Engineer: The surface this minibinder covers is an acid-rich helix and a neighbouring loop on a bacterial LysM domain-containing protein.

The target sequence is: MVRRMGLLVGLSVFLAPGIGRVQGQALGGSEASVTRAYDRAEDHGFTFLQTSEQVQRFVEAGYLVRVRSRPDFVLHDVSFPYGRPEVKLFIERLGAQHRRACGEELVVTSLTRPLSEQPRNASIFSVHPTGMAVDFRTSLNSVCRRWLESTLLYLEGMGVLEATRERYPSHFHVAVFPEPYADYVSKQLASAGSGDRVSAVSRYMVREGDSLWAIARRHGTTVPKLTAANDLRGSRIYAGQLLTVPGP

The starting binder is: NKERIKYLKERYKRYKKEYKQFKKELKSLKGGDSEDSKEKKKFIKRNMKLLKRMLERILEKLKKAEEEEEEE

Predicted structure:
Amino acid sequence: MVRRMGLLVGLSVFLAPGIGRVQGQALGGSEASVTRAYDRAEDHGFTFLQTSEQVQRFVEAGYLVRVRSRPDFVLHDVSFPYGRPEVKLFIERLGAQHRRACGEELVVTSLTRPLSEQPRNASIFSVHPTGMAVDFRTSLNSVCRRWLESTLLYLEGMGVLEATRERYPSHFHVAVFPEPYADYVSKQLASAGSGDRVSAVSRYMVREGDSLWAIARRHGTTVPKLTAANDLRGSRIYAGQLLTVPGP
Amino acid sequence: NKERIKYLKERYKRYKKEYKQFKKELKSLKGGDSEDSKEKKKFIKRNMKLLKRMLERILEKLKKAEEEEEEE
């Protein structure tokens, strides 16, 4: 199989309907897509967090990480600015790509949302309680809007997320599949030529007895870099926690 | 596995009950033309579509799980 690194460039250059539409489904509020995301969350045994207290406990345990506004993306009215580590990675990468493609910051309007804090009109099959989901505001700039839709369709075709375009209010709802997305990113970074040096980002599941120092040494990085990449408070980590390990 | 089949049957019952509840709520809104009523109808219809698809997926999983039980 041909392993392509030109995915994002190709989608930007070739927004022809035939290419994207022939291979993938349109984003327009697909009930099948939402149902697949929810069912997949249940199959993986992800916890659907009930309360804001449970969200805080999952953050303290390292299963959810804080997402902070950056130059490439901003959080707007996000009550619980936390998500699974792969969702944070997704937002960071997508934000940088969005900035390059159309010049705008990406606007995040929702992340983790426990069941007790769901809005009255939330989908019955929302995966926001699991930390898999992120919502993006629909841009008034049609170039940005079309770029994002095309990019999400491509990634959906790669099997790493499910995306739905919602219309009232207009936004994109994305459920990121953590392991498939992390694997996708690893392959993208491994396939990059020497001229495309983006620091390799890998994932590591914390084992019983691990420390940040030992993990950092083993992976050729530093505790400060590891702490910053995972938004950690101090040196607390727990077995089963997924860490983003930045390259040297 | 008998526990997985029981789990799937309980999920099916729960979602079918929620589907019926939305259908009843939709009927109670039939005469309303306010913007709030129109938005609520759209929300209910969307959730009913989602429940129908989930019920279909659960039935597929039940069929597969029951076939595996017979092979044992």

Analyst: The site runs along the target's helix from Glu31 to Asp43 and its loop from Arg120 to Phe125. All structures and binding effects here are predicted, not measured. Each step is compared with the baseline, the best design so far.

Engineer: Take R46Y/L51Y, in the binder's second helix. Arg46 grazes the target's Glu31 and Ser123, while Leu51 rests against its Ile124 and Phe125. Does the variant retain, exceed or fall short of the starting design's binding?

Analyst: It is predicted to fall short, and no reliable pose emerges. Tyrosine may be too bulky at 51, but this step cannot separate the mutations.

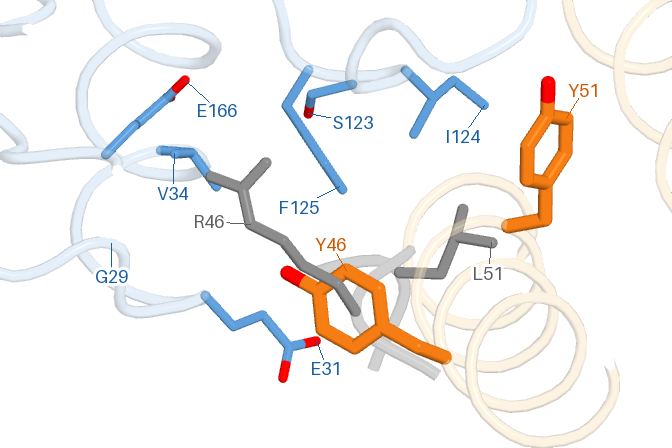
R46Y/L51Y near the target's Glu31, Ser123, Ile124 and Phe125, with old side chains gray, new ones orange and target residues blue. Only one of the repeated predictions is pictured each time, with dashes for its possible hydrogen bonds; the text follows the consensus of the predictions, so the two can differ.

Engineer: Binder Arg14, in the first helix, has no steady target contact. Suppose I say R14K would impair recognition. True?

Analyst: Not true; predicted recognition improves, and R14K joins the baseline. Lys14 forms a salt bridge with the target's Glu42, although binder Arg57 loses touch with Thr35. Both side chains are positive, so lysine presumably places its charge better.

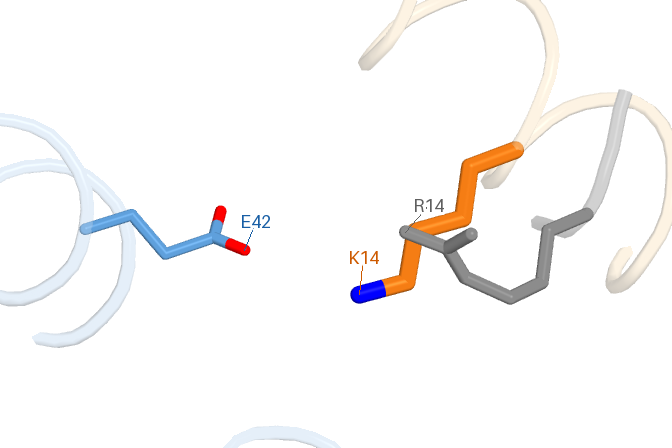
R14K beside the target's Glu42.

Engineer: Binder Asn47 lies against the target's Ile124 and hydrogen-bonds to its backbone. Binder Arg57 touches Arg36 and forms a salt bridge with Asp39. How does N47Q/R57S alter recognition?

Analyst: It worsens in the prediction. Gln47 keeps asparagine's contacts, while Ser57 offers only a hydrogen bond to Asp39. The reduced contact at 57 may matter, but the longer amide at 47 could also contribute.

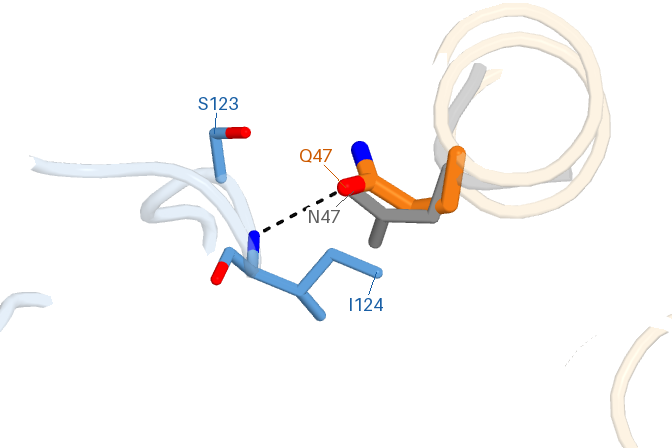
N47Q near the target's Ser123 and Ile124.

Engineer: Binder Lys14 pairs with the target's Glu42, and Lys61, in the second helix, with Asp39 and Asp43. Is K14V/K61R neutral for binding?

Analyst: No, it is predicted to be highly detrimental, leaving no trustworthy pose. Valine cannot form a salt bridge, and arginine keeps the charge but changes its shape. Either could be responsible.

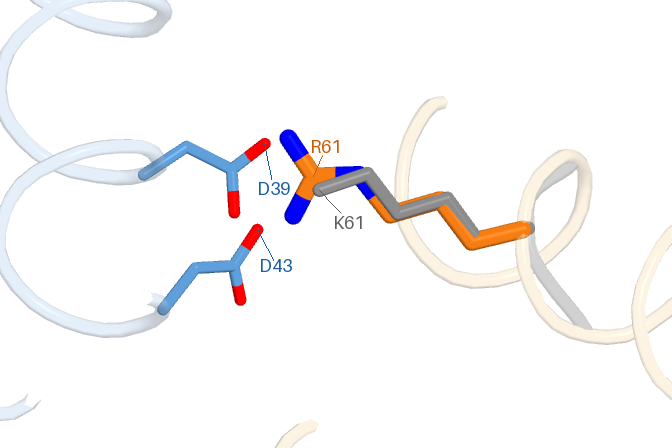
K61R near the target's Asp39 and Asp43, with the variant laid onto the earlier design's pose.

Engineer: Binder Asn47 bonds to the target's Ile124 backbone, and Leu51 meets Ile124 and Phe125. Briefly, how does N47G/L51Y fare against the baseline?

Analyst: Far worse, with no dependable pose predicted. Glycine removes the hydrogen-bonding side chain and tends to destabilise helices. L51Y appears in both this losing pair and the earlier one, which makes it suspect without isolating it.

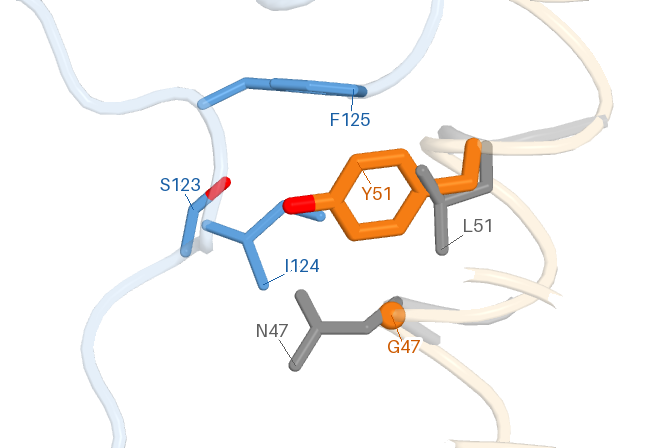
N47G/L51Y near the target's Ser123, Ile124 and Phe125, with the variant laid onto the earlier design's pose.

Engineer: L51A alone shrinks that leucine against the target's Ile124 and Phe125. Does it match, exceed or fall short of the baseline?

Analyst: Its predicted binding falls short. Ala51 only brushes those residues. Taken with the tyrosine variants, this suggests that the hydrophobic patch suits a medium-sized side chain.

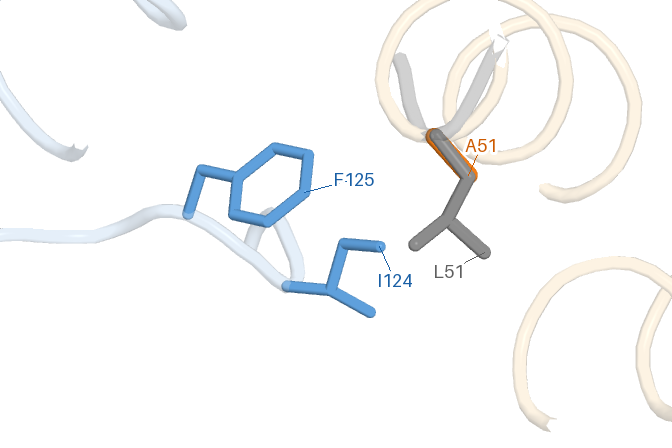
L51A facing the target's Ile124 and Phe125.

Engineer: Binder Glu18, in the first helix, skims the target's Ile124, and Arg46 skims Glu31 and Glu166. Is it true that E18I/R46Y would impair recognition?

Analyst: No, recognition is predicted to improve, and both mutations carry forward. Tyr46 settles against Glu31, while Ile18 has no steady target contact. The ring may add useful surface, or isoleucine may help the binder's own packing. Since R46Y is acceptable here, suspicion of L51Y grows.

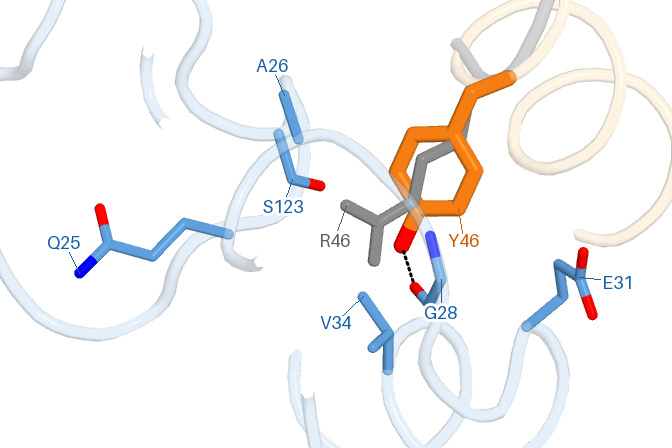
R46Y near the target's Glu31, Val34 and Ser123, with the old binder laid onto the new pose.

Engineer: Binder Arg11, in the first helix, forms salt bridges with the target's Asp39 and Glu42. What does R11Q do to recognition?

Analyst: Predicted recognition worsens greatly. Gln11 makes no lasting contact, and binder Tyr15 loses its hydrogen bond to Glu42. Binder Lys49 and Arg57 gain contacts with Glu31 and Thr35, but Arg53 comes close to the target's like-charged Arg36. The acidic cluster appears to need a positive partner at 11.

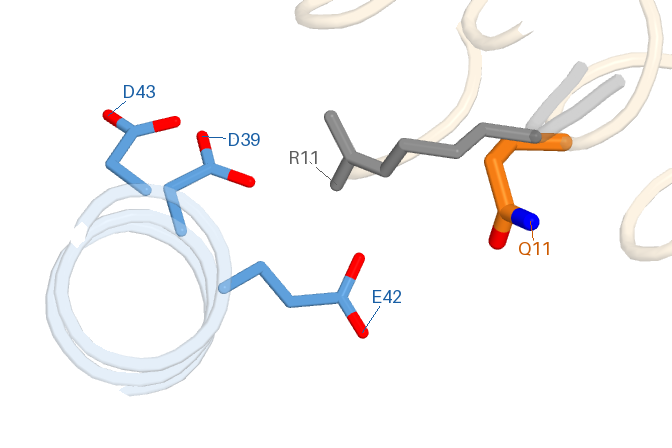
R11Q near the target's Asp39, Glu42 and Asp43.

Engineer: Binder Tyr15 hydrogen-bonds to the target's Glu42 and leans on Phe125, while Asn47 holds the Ile124 backbone. Is Y15F/N47E a neutral change?

Analyst: No, it is computed to be detrimental, and the pose shifts. Phe15 contacts Tyr38 and Phe125 but cannot bond to Glu42. Glu47 keeps the backbone bond, and both touches and hydrogen-bonds to Ser123. Binder Tyr7 now bonds to Glu42, and Lys49 meets Glu31. These gains apparently fail to offset the missing hydroxyl, the added negative charge, or both.

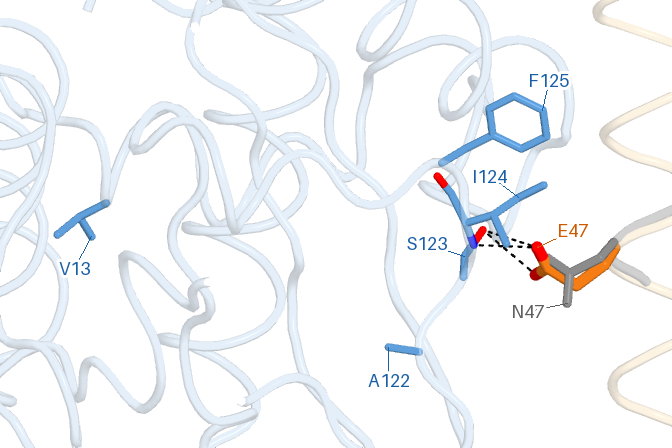
N47E near the target's Ala122, Ser123, Ile124 and Phe125.

Engineer: Binder Arg53 lies along the target's Glu31, Ala32 and Thr35, and Arg57 touches Arg36 while pairing with Asp39. How does R53M/R57I fare?

Analyst: Better, by prediction, so both enter the baseline. Met53 keeps the same neighbours, and Ile57 rests on Asp39 without a salt bridge. Binder Arg4 gains a salt bridge with Asp43, and Lys49 contacts Glu31. Uncharged side chains may cover this helix while avoiding repulsion from Arg36. Serine at 57 may have been too small for that, though neither pair isolates the position.

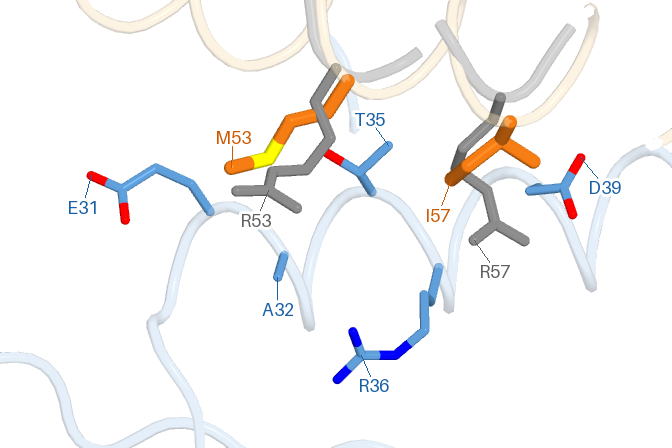
R53M/R57I along the target's Glu31, Ala32, Thr35, Arg36 and Asp39.

Engineer: Now Y15F alone. Binder Tyr15 touches the target's Glu42 and Phe125 and hydrogen-bonds to Glu42. Is the baseline's binding retained, exceeded or not reached?

Analyst: The prediction falls short of it. Phe15 keeps only Phe125, and binder Arg11 loses a salt bridge with Asp43. Only a hydroxyl is removed, so its bond to Glu42 probably matters.

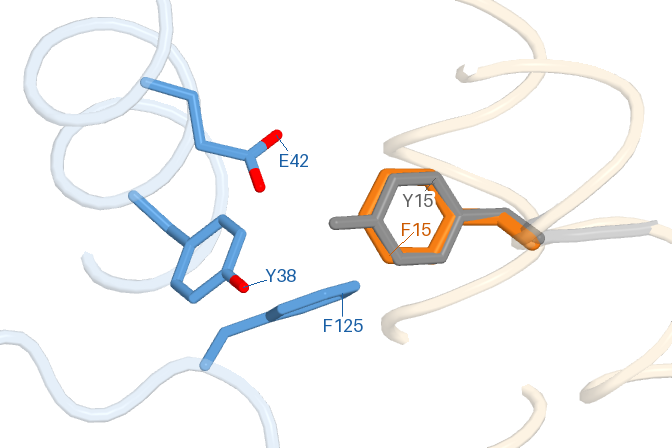
Y15F near the target's Tyr38, Glu42 and Phe125, with the old binder laid onto the new pose.

Engineer: Binder Leu50, in the second helix, contacts the target's Glu31 and Phe125. L50V would impair recognition: true?

Analyst: True, and the predicted impairment is large. Val50 keeps those neighbours and adds Thr35, but the pose shifts, taking binder Tyr46 off Ser123 and Leu51 off Ile124. The shorter, branched side chain probably seats the helix differently against the target's loop.

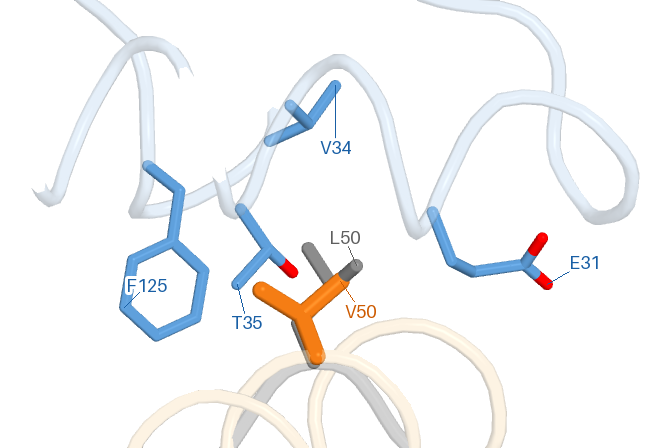
L50V near the target's Glu31, Val34, Thr35 and Phe125, with the old binder laid onto the new pose.

Engineer: A helical turn further on, binder Met54 nestles among the target's Thr35, Tyr38, Asp39 and Phe125. How does M54R change recognition?

Analyst: It becomes much worse in the prediction, with no credible pose. Despite the nearby acids, this spot likely needs a flexible nonpolar side chain, since burying a bulky charged group is costly.

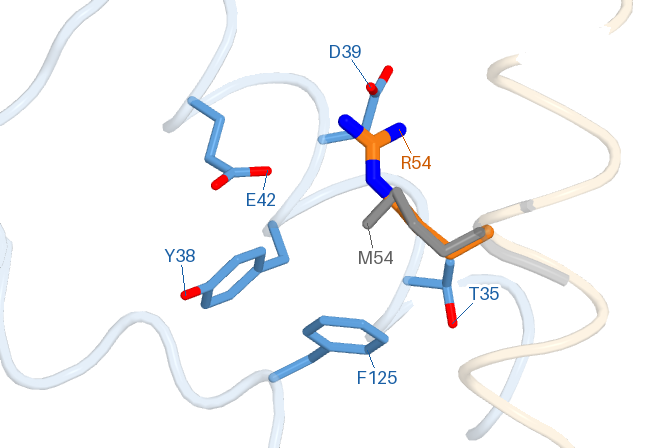
M54R near the target's Thr35, Tyr38, Asp39 and Phe125, with the variant laid onto the earlier design's pose.

Engineer: Binder Asn1, at the chain's tip, has no stable target contact, and Phe43, in the second helix, touches the target's Asn121. Is N1S/F43W neutral?

Analyst: No, it is predicted to be beneficial, and both are kept. Trp43 lies against Asn121 and Ile124 and hydrogen-bonds to the backbone of Asn121 and Ala122. Ser1 stays clear of the target. Tryptophan's larger ring and its NH donor are the likelier explanation, though F43W is not isolated.

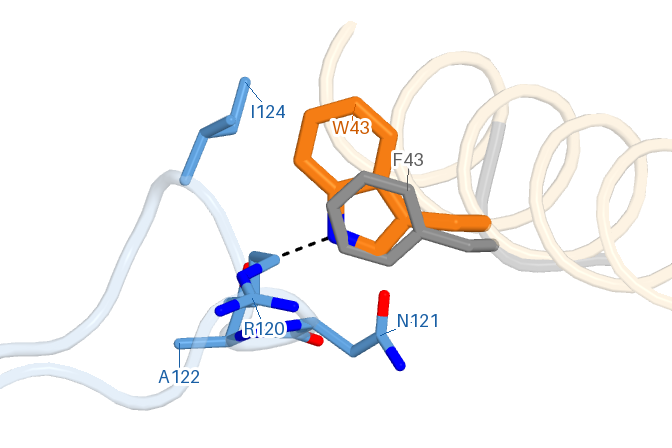
F43W beside the target's Arg120, Asn121, Ala122 and Ile124.

Engineer: Binder Ser34, in the loop between the helices, makes no consistent target contact. How does S34G fare?

Analyst: About equally in predicted binding, so the baseline stands. Gly34 also stays away from the target, which probably explains the indifference.

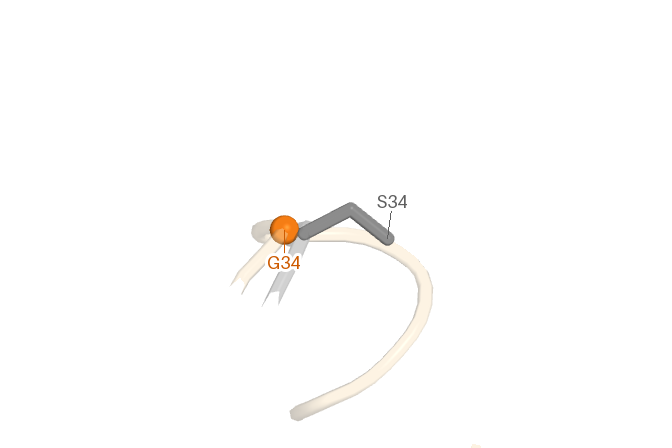
S34G, with no target residue close enough to be drawn.

Engineer: Which design comes out best overall?

Analyst: The one carrying N1S/R14K/E18I/F43W/R46Y/R53M/R57I. It is predicted to bind far better than the start, with a confidently modelled interface.

Its sequence is: SKERIKYLKERYKKYKKIYKQFKKELKSLKGGDSEDSKEKKKWIKYNMKLLKMMLEIILEKLKKAEEEEEEE

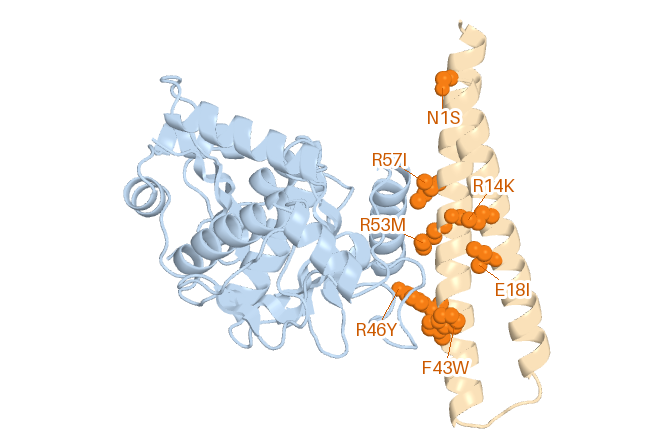
The final complex, with the target pale blue, the binder pale orange and side chains that differ from the start as orange spheres.

Engineer: What does this target want from a binder?

Analyst: The predictions favor positive side chains facing the target's Asp39, Glu42 and Asp43, especially binder Arg11 and Lys14, supported by Arg4 and Lys61. Tyr15 adds a hydroxyl for Glu42. Around the target's Phe125, they favor the closely fitting nonpolar Leu50, Leu51 and Met54.

With less certainty, because these positions changed in pairs, they favor binder Trp43 and Asn47 bonding to the loop's backbone, Tyr46 against Glu31, and hydrophobic Met53 and Ile57 along the target's helix. They argue against removing the charge at 11 or the hydroxyl at 15, shrinking 50 or 51, putting arginine at 54 and, probably, crowding 51 with tyrosine.